The target is a helix-turn-helix protein from Bacillota: MNKNYIQIIRELREDNDYTQQQIAEKLGTSQTMYARYERGASELPIRHLIALSKLYGVSTDYILGLSKSK

The starting antibody Fv, numbered sequentially along each chain: VH: QVQLQQSGAEVKKPGESLKISCKGSGYTFTGYAIGWVRQMPGKGLEWMGIIFPDDSDTRYSPSFQGQVTISADKSISTAYMQWSSLKASDTAMYYCARGKYRRIENGFLFFTNKRLIWGQGTMVTVSS VL: DIQMTQSPSTLSASVGDRVTITCRASQSVGALVAWYQQKPGKAPKLLIYQADFLQSGVPSRFSGSESGTEFTLTISSLQPDDFATYYCQQLYDLPLTFGQGTKLEIK

Here is the predicted structure of the unmutated complex.
């Protein structure tokens, strides 16, 4: 089973030692909404996918699990 | 307590060899990369290279490739930099720094966060 | 290699001033820029990571920002302890290059 974007964004956040609150603030959303993205309760909007790609310095394809290269 | 302890200051003559060390303590040494930074007197910081101690993968800045050797002995949690023949222009402060990383296909992700730790520096003076 | 062009090289300012230091990356590095403070004879101290996250224990008068490939360190009200040399570094790709440095001097 390939990683899905939920697992990838969680790992990127944890490797950087960010809290969900810190990422939510960076995205302009609530910690509660961001937590829903990380557990799959709400789908990640494209604007946030783009913002996370920039924040972590990886491609959108890397986050989506479509590429193993950044 | 996470620390990088570097070896003491060195005074050398041109043509001599030298090996300086950077010992990590308080953390799992093989879980982090060790980078090396040169600072010549009165000058800025220069990134020299990096070692990944788990498999000894070593990468150099083009400016330093072939000029120094970076190595590690993970059994004693220590990284090294060595010169086979010192020049006066090698006079500088040398820092080691650890950083968190993840291997990916054809590269690395580096994490700029509070897990970044610097050693105290080793002053190397090379003069006749 | 990614170049980090830091400006100014030297900045003279007075206590209480707002100061701004800039780095420009030669290509996109995402938000993967760190800022360091260095005092003579000491190792660099991390101030800002990921362009605008404040490191623990660093006073809130320090802040970072980014726009495209331009990264900025700001000190909102300069204090005596802030006279030092400042460096940016990109951590996007090897070699992990530094800017040339900015020496912040008392006016």
């Amino acid at each position: 089973m390939n990683k899905n974007y939920i697992q990838i964004i969680r790992e990127l956040r944890e490797d950087n030692d960010y809290t969900q609150q810190q990422i939510a603030e960076k995205l302009g959303t609530s910690q509660t909404m961001y937590a829903r993205y990380e557990r799959g309760a709400s789908e990640l909007p494209i604007r946030h996918l783009i913002a996370l790609s920039k924040l972590y310095g990886v491609s959108t394809d890397y986050i989506l699990g479509l590429s193993k290269s950044k | 307590q996470v620390q990088l302890q570097q070896s003491g200051a060195e005074v050398k003559k041109p043509g001599e060899s030298l090996k300086i060390s950077c010992k990590g303590s308080g953390y799992t040494f093989t879980g982090y990369a060790i980078g090396w930074v040169r600072q010549m007197p009165g000058k800025g910081l220069e990134w020299m290279g990096i070692i990944f101690p788990d498999d000894s993968d070593t990468r150099y800045s083009p400016s330093f490739q072939g000029q120094v050797t970076i190595s590690a002995d993970k059994s004693i949690s220590t990284a090294y930099m060595q010169w086979s023949s010192l020049k006066a222009s090698d006079t500088a402060m040398y820092y080691c720094a650890r950083g968190k990383y993840r291997r990916i296909e054809n590269g690395f992700l580096f994490f700029t966060n509070k897990r970044l730790i610097w050693g105290q520096g080793t002053m190397v003076t090379v003069s006749s | 290699d990614i170049q980090m062009t830091q400006s100014p090289s030297t900045l003279s300012a007075s206590v209480g001033d707002r100061v701004t230091i800039t780095c420009r990356a030669s290509q996109s590095v995402g938000a993967l820029v760190a800022w360091y403070q260095q005092k003579p004879g000491k190792a660099p101290k991390l101030l800002i990571y990921q362009a605008d996250f404040l490191q623990s224990g660093v006073p809130s008068r320090f802040s970072g920002s980014e726009s495209g490939t331009e990264f900025t360190l700001t000190i909102s009200s300069l204090q005596p302890d802030d006279f030092a040399t400042y460096y940016c570094q990109q951590l996007y790709d090897l070699p992990l290059t530094f800017g040339q440095g900015t020496k912040l001097e008392i006016k």

All structures and outcomes described here are computed predictions, not experimental measurements.

The first mutant changes heavy-chain arginine 102 to lysine, light-chain tyrosine 49 to alanine and light-chain aspartate 52 to lysine. I read the prediction as a large loss for binding. In the starting design, these residues respectively form a salt bridge with target Asp15, rest against target Tyr18 and form a salt bridge with target Lys26. All those contacts vanish, and the binder docks differently, with its Lys102 against target Asn4 and Gln7. Placing a positive charge beside target Lys26 plausibly contributes. The starting design remains the parent sequence.

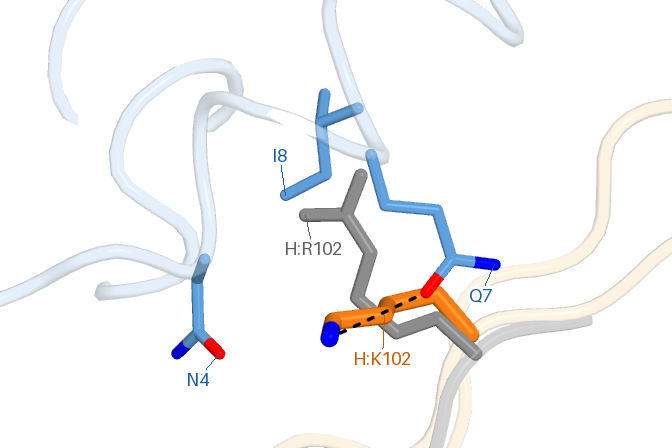
Heavy-chain arginine 102 (gray) to lysine (orange) with target Asn4, Gln7 and Ile8 (blue), the old binder overlaid on the new pose. Throughout, dashed lines are the polar contacts of just the one model drawn; the text counts only contacts that most of the models share.

Carrying heavy-chain lysine 114 to leucine, light-chain leucine 32 to methionine and light-chain tyrosine 92 to valine, the binder is predicted to fall far short of the parent sequence. Light-chain Leu32 and Tyr92 normally meet at target Gly57, whose lack of a side chain lets bulky groups approach, while heavy-chain Lys114 only grazes target Asp17. The mutant cannot be placed reliably on the target, so damage around that glycine is only an inference.

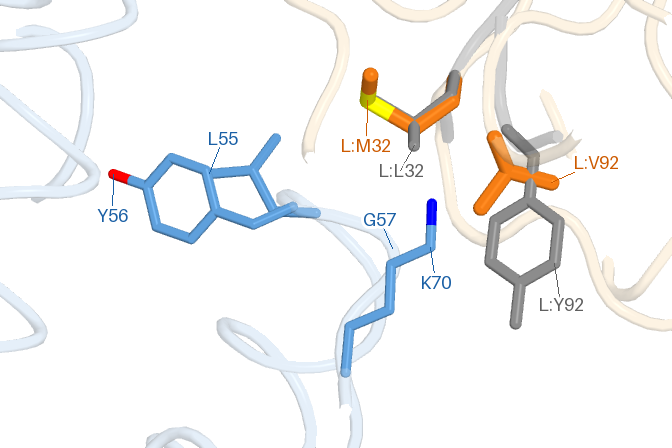
Light-chain leucine 32 to methionine and tyrosine 92 to valine, with target Leu55, Tyr56, Gly57 and Lys70.

Light-chain glutamine 50 to asparagine is favorable for predicted binding. The shorter amide keeps the hydrogen bonds to target Asn16 and Tyr18 but no longer presses against the tyrosine. Nearby, light-chain Phe53 trades target Gln22 for Leu55, a more hydrophobic partner, which may explain the gain. This mutant becomes the parent sequence.

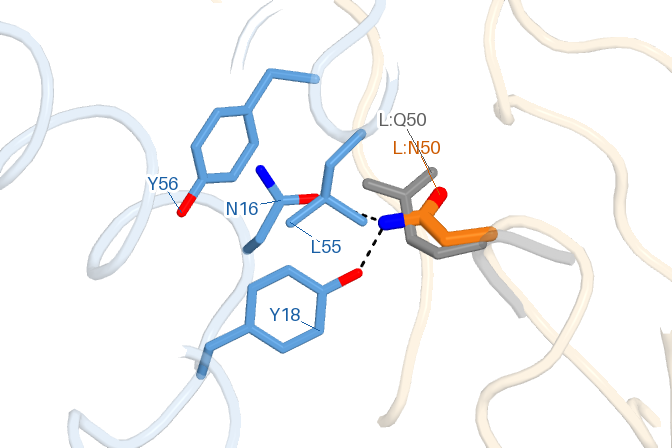
Light-chain glutamine 50 to asparagine, with target Asn16, Tyr18, Leu55 and Tyr56.

Once the light chain takes leucine 32 to glycine, tyrosine 49 to asparagine and phenylalanine 53 to methionine, the binder is expected to hold the target more loosely. Its Gly32 gives up target Tyr56 and Gly57, its Asn49 gives up target Tyr18, and its Met53 keeps that tyrosine but loses target Lys26 and Leu55. The backbone hydrogen bond between light-chain Ala31 and target Lys54 also goes. Reduced nonpolar coverage is the likely cost.

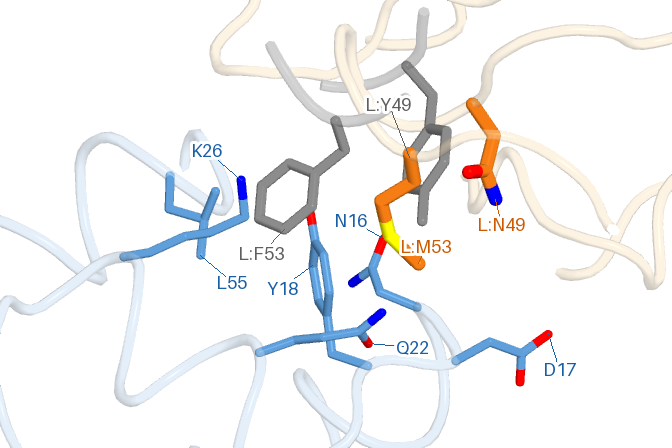
Light-chain phenylalanine 53 to methionine and tyrosine 49 to asparagine, with target Tyr18, Lys26 and Leu55.

For heavy-chain asparagine 113 to phenylalanine, light-chain leucine 32 to phenylalanine and light-chain tyrosine 92 to leucine, predicted binding is far lower. In the parent sequence, heavy-chain Asn113 hydrogen-bonds to target Asp17 and the backbone of target Asn16, which a phenyl ring cannot do. Both light-chain residues covering target Gly57 change shape too. No dependable complex emerges to separate these effects.

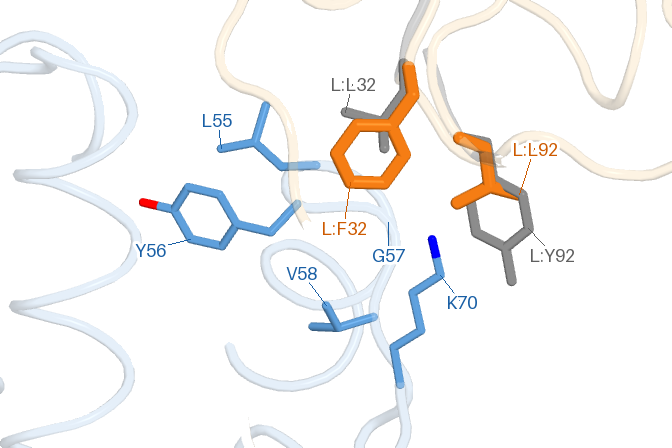
Light-chain leucine 32 to phenylalanine and tyrosine 92 to leucine, overlaid on the earlier pose with target Tyr56, Gly57 and Lys70.

The next mutant combines heavy-chain glycine 31 to serine with light-chain leucine 32 to valine, asparagine 50 to glutamine and aspartate 52 to serine. As modelled, this is a loss for binding. Light-chain Val32 hardly reaches target Tyr56 and Gly57, and light-chain Gln50 hydrogen-bonds to the target's Leu55 backbone instead of its Asn16 and Tyr18. Light-chain Ser52 replaces the salt bridge to target Lys26 with a hydrogen bond, while heavy-chain residue 31 makes no lasting contact either way. A new salt bridge from heavy-chain Arg102 to target Glu11 does not compensate.

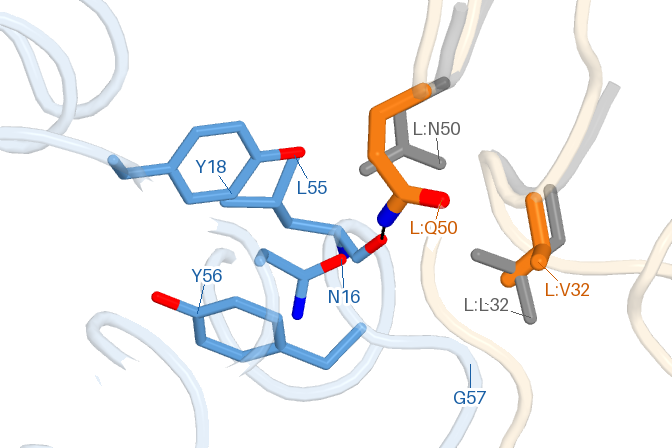
Light-chain asparagine 50 to glutamine and leucine 32 to valine, with target Asn16, Tyr18, Leu55, Tyr56 and Gly57.

With heavy-chain asparagine 106 to aspartate, heavy-chain threonine 112 to glycine and light-chain aspartate 52 to serine, the binder outperforms the parent sequence in predicted binding. Heavy-chain Asp106 turns a glancing contact with target Ser69 into a hydrogen bond, although the backbone of heavy-chain Glu105 loses its own bond to that serine. Heavy-chain Gly112 drops a marginal contact with target Asn16. Light-chain Ser52 again hydrogen-bonds to target Lys26, so the salt bridge there appears dispensable. No single edit can be credited, and all three enter the parent sequence.

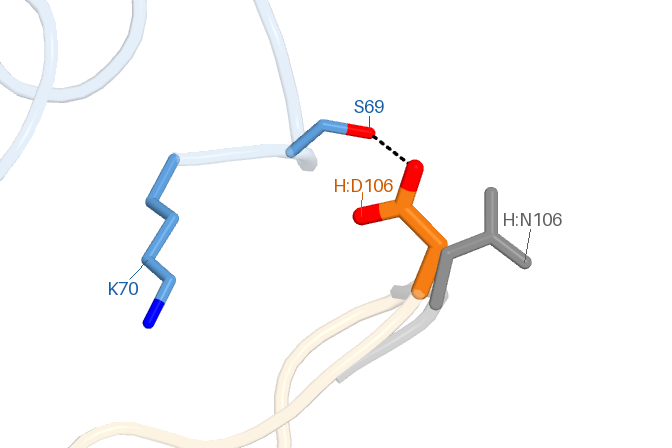
Heavy-chain asparagine 106 to aspartate, with target Ser69 and Lys70.

Changing heavy-chain arginine 102 to asparagine, isoleucine 104 to glutamate and asparagine 113 to histidine, along with light-chain aspartate 93 to tyrosine, is strongly unfavorable for computed binding. The heavy-chain edits remove the charge paired with target Asp15, put a carboxylate where a hydrocarbon lies against target Tyr62 and Lys70, and alter a hydrogen-bonding partner of target Asn16 and Asp17. Light-chain Asp93 only brushes target Lys70 in the parent sequence. Any of these could matter, since the mutant's placement is uncertain.

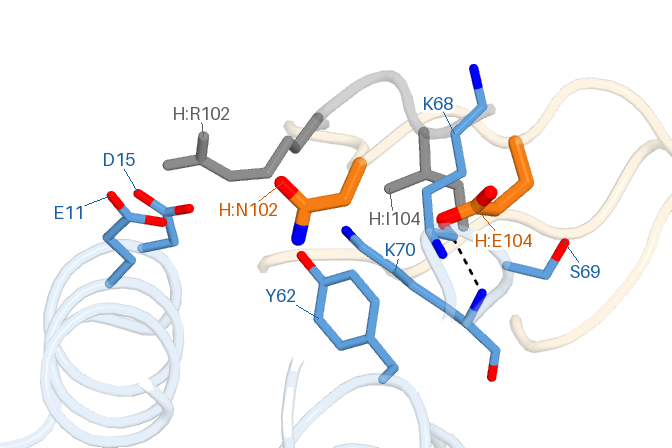
Heavy-chain isoleucine 104 to glutamate and arginine 102 to asparagine, with target Glu11, Asp15, Tyr62 and Lys70.

After heavy-chain phenylalanine 111 to isoleucine, the binder is predicted to bind about as before. The isoleucine keeps contact with target Asp15 but not Asn16. The backbone of heavy-chain Gly112 gains hydrogen bonds to both, while heavy-chain Asn113 loses its bonds to target Asn16 and Asp17, and heavy-chain Lys114 leaves that aspartate. These shifts seem to cancel, and the parent sequence stands.

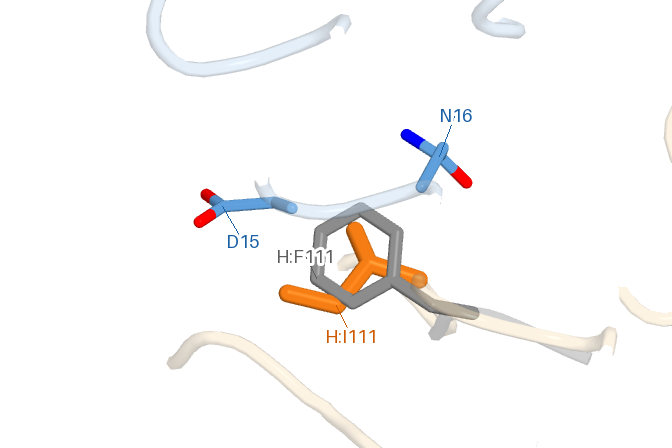
Heavy-chain phenylalanine 111 to isoleucine, with target Asp15 and Asn16.

For light-chain alanine 31 to leucine, modelled binding is lower. The alanine sits against target Leu55 and forms a backbone-to-backbone hydrogen bond with target Lys54. Leucine touches both residues but loses the bond, suggesting that its bulk holds the backbones apart. New links from heavy-chain Arg102 and Arg115 to target Glu11 and Glu14 do not make up the difference.

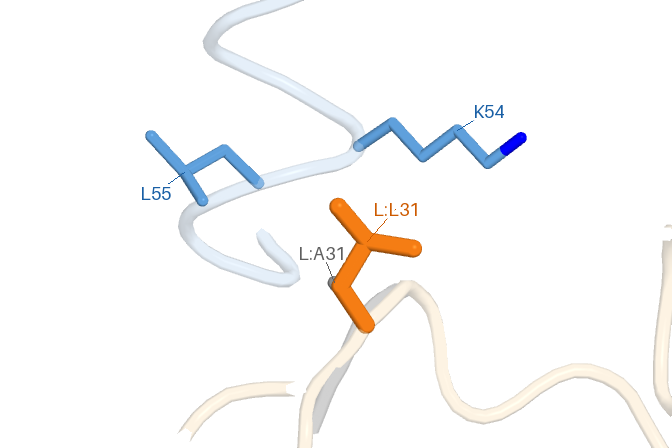
Light-chain alanine 31 to leucine, with target Lys54 and Leu55.

A heavy-chain mutant changes glycine 99 to valine, isoleucine 104 to valine, phenylalanine 108 to tyrosine and phenylalanine 111 to isoleucine. I read this as a predicted gain for binding. The edited residues' own contacts do not explain it: Val99 makes no stable contact, Val104 still meets target Tyr62 and Lys70, Tyr108 keeps its backbone bond to target Lys70, and Ile111 covers target Asp15 and Asn16. The loop may instead settle differently, since heavy-chain Lys100 now hydrogen-bonds to the backbone of target Asp15, and heavy-chain Asp106 moves its bond from target Ser69 to the Lys70 backbone. All four edits join the parent sequence.

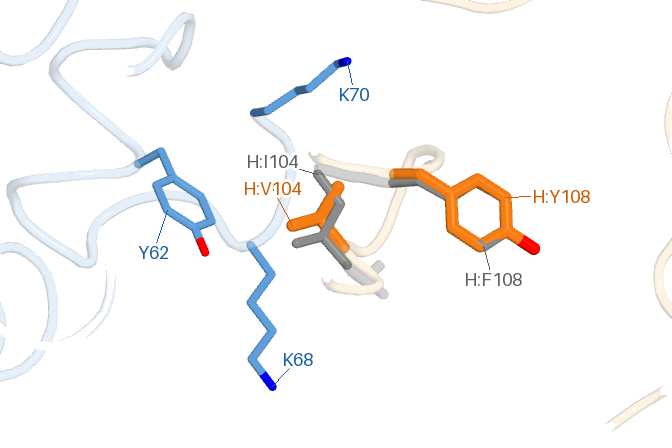
Heavy-chain isoleucine 104 to valine and phenylalanine 108 to tyrosine, with target Tyr62, Lys68 and Lys70.

Carrying heavy-chain tyrosine 108 to threonine and leucine 109 to serine, plus light-chain alanine 31 to tyrosine and phenylalanine 53 to leucine, the binder is predicted to underperform the parent sequence badly. Heavy-chain Leu109 normally nestles among target Val58, Tyr62 and Lys70, a patch that small, polar serine probably cannot cover. Tyrosine also adds bulk where the light chain approaches target Lys54, and the ring against target Tyr18 is gone. Without a reliable bound structure, these remain possible causes.

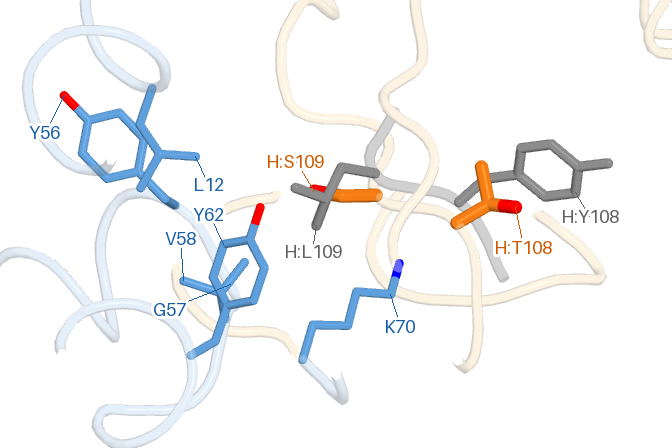
Heavy-chain leucine 109 to serine and tyrosine 108 to threonine, with target Val58, Tyr62 and Lys70.

Heavy-chain leucine 109 to isoleucine and isoleucine 111 to asparagine, with light-chain tyrosine 49 to tryptophan and tyrosine 92 to phenylalanine, are together unfavorable for predicted binding. Heavy-chain Ile109 and light-chain Trp49 keep their predecessors' partners. Heavy-chain Asn111 leaves target Asp15 and hydrogen-bonds to target Asn16 and the Tyr56 backbone, while heavy-chain Asn113 loses its hydrogen bonds. Light-chain Phe92 keeps its backbone bond to target Lys70 but no longer lies against it, and light-chain Phe53 leaves target Leu55. The new polar contacts apparently fail to repay these losses.

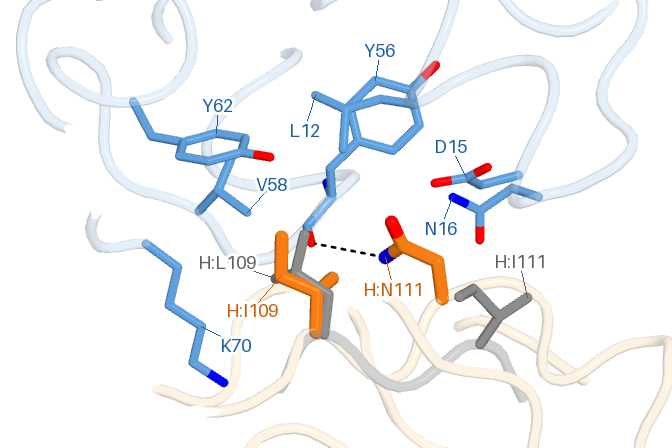
Heavy-chain leucine 109 to isoleucine and isoleucine 111 to asparagine, with target Asp15, Asn16, Tyr56, Val58 and Tyr62.

Given light-chain phenylalanine 53 to tyrosine, the binder is expected to hold the target much as before. The ring stays against target Tyr18 and Leu55 and loses target Lys26, while the hydroxyl finds no hydrogen bond on the target. Ring contact with that lysine therefore seems minor. The parent sequence keeps phenylalanine.

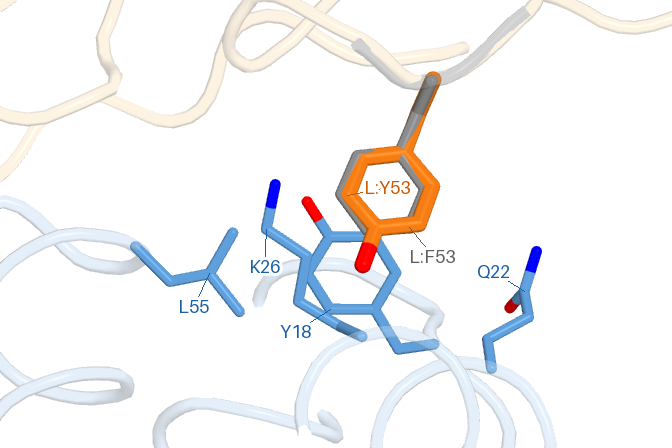
Light-chain phenylalanine 53 to tyrosine, with target Tyr18, Gln22, Lys26 and Leu55.

For the light-chain edits glycine 30 to threonine, alanine 31 to valine, asparagine 50 to phenylalanine and phenylalanine 53 to leucine, computed binding is far lower. The binder's Phe50 cannot reproduce the amide's hydrogen bonds to target Asn16 and Tyr18, and its branched Thr30 and Val31 may crowd target Lys54. The mutant's docking is too uncertain to confirm either cause.

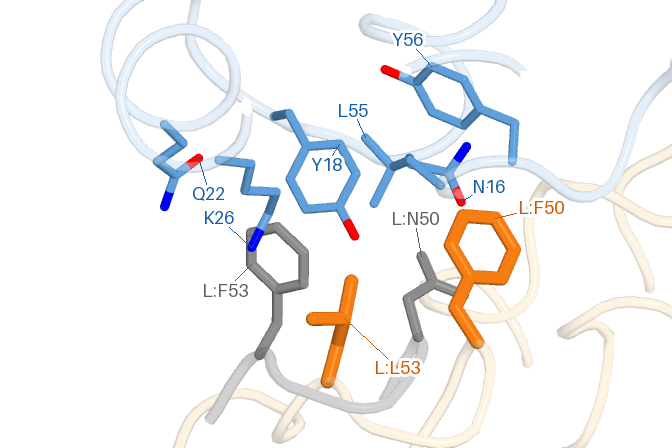
Light-chain asparagine 50 to phenylalanine and phenylalanine 53 to leucine, with target Asn16, Tyr18, Lys26 and Leu55.

Another mutant pairs heavy-chain leucine 109 to valine and asparagine 113 to histidine with light-chain alanine 31 to arginine and phenylalanine 53 to leucine. As modelled, it is a large loss for binding, with no trustworthy bound arrangement. Judging from the parent sequence, valine may be too short to span target Val58, Tyr62 and Lys70, and arginine brings bulk and like charge beside target Lys54.

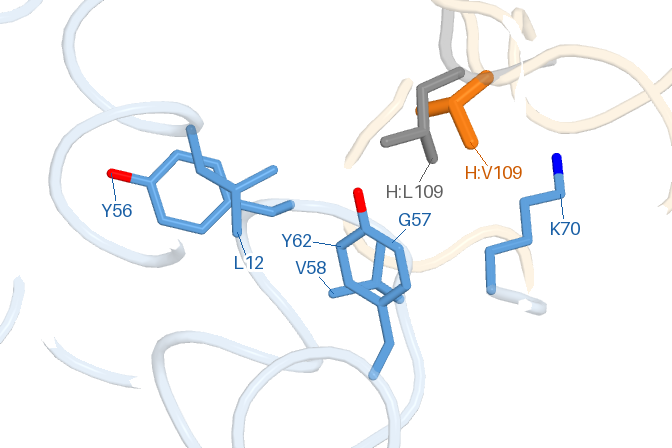
Heavy-chain leucine 109 to valine, overlaid on the earlier pose with target Val58, Tyr62 and Lys70.

With heavy-chain tyrosine 108 to glycine and lysine 114 to arginine, plus light-chain glycine 30 to methionine and leucine 32 to aspartate, the binder trails the parent sequence by far in predicted binding. Its contacts cannot be assigned reliably. Aspartate puts a charge where leucine covers target Tyr56 and Gly57, and glycine may loosen the loop that bonds to target Lys70. Arginine at least preserves the charge beside target Asp17.

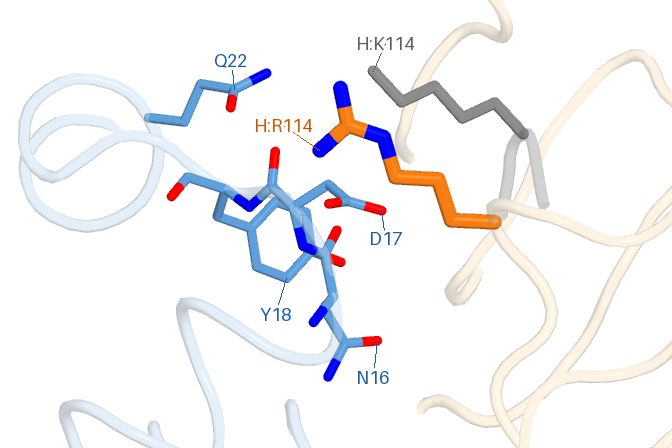
Heavy-chain lysine 114 to arginine, overlaid on the earlier pose with target Asn16, Asp17, Tyr18 and Gln22.

The best design carries heavy-chain Val99, Val104, Asp106, Tyr108, Ile111 and Gly112 with light-chain Asn50 and Ser52. Its interface is modelled with confidence, and it is predicted to bind far better than the starting design: VH: QVQLQQSGAEVKKPGESLKISCKGSGYTFTGYAIGWVRQMPGKGLEWMGIIFPDDSDTRYSPSFQGQVTISADKSISTAYMQWSSLKASDTAMYYCARVKYRRVEDGYLFIGNKRLIWGQGTMVTVSS VL: DIQMTQSPSTLSASVGDRVTITCRASQSVGALVAWYQQKPGKAPKLLIYNASFLQSGVPSRFSGSESGTEFTLTISSLQPDDFATYYCQQLYDLPLTFGQGTKLEIK

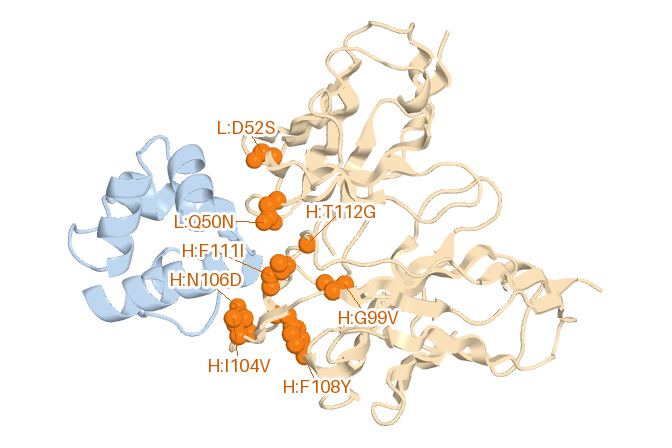
The final complex, with the target pale blue, the binder pale orange and side chains that differ from the start as orange spheres.

The predictions favor nonpolar cover in three places: heavy-chain Val104 and Leu109 at target Tyr62 and Lys70, light-chain Leu32 and Tyr92 around target Gly57, and aromatic light-chain residues 49 and 53 against target Tyr18. Along target Asp15 to Asp17, they favor basic heavy-chain residues such as Arg102 and Arg115, beside a hydrophobic residue 111 and polar Asn113. Most of this rests on shared contacts and combined edits. The clearest single-edit preferences are in the light chain: a short amide at 50 for target Asn16 and Tyr18, and a small residue at 31 that lets the backbone pair with target Lys54.

The predictions tolerate phenylalanine or isoleucine at heavy-chain 111, phenylalanine or tyrosine at light-chain 53, and serine at light-chain 52. They argue against bulk at light-chain 31 and, less directly, against replacing light-chain Leu32, shrinking heavy-chain Leu109, putting rings in place of the hydrogen-bonding asparagines, or facing target Lys26 and Lys54 with positive charge.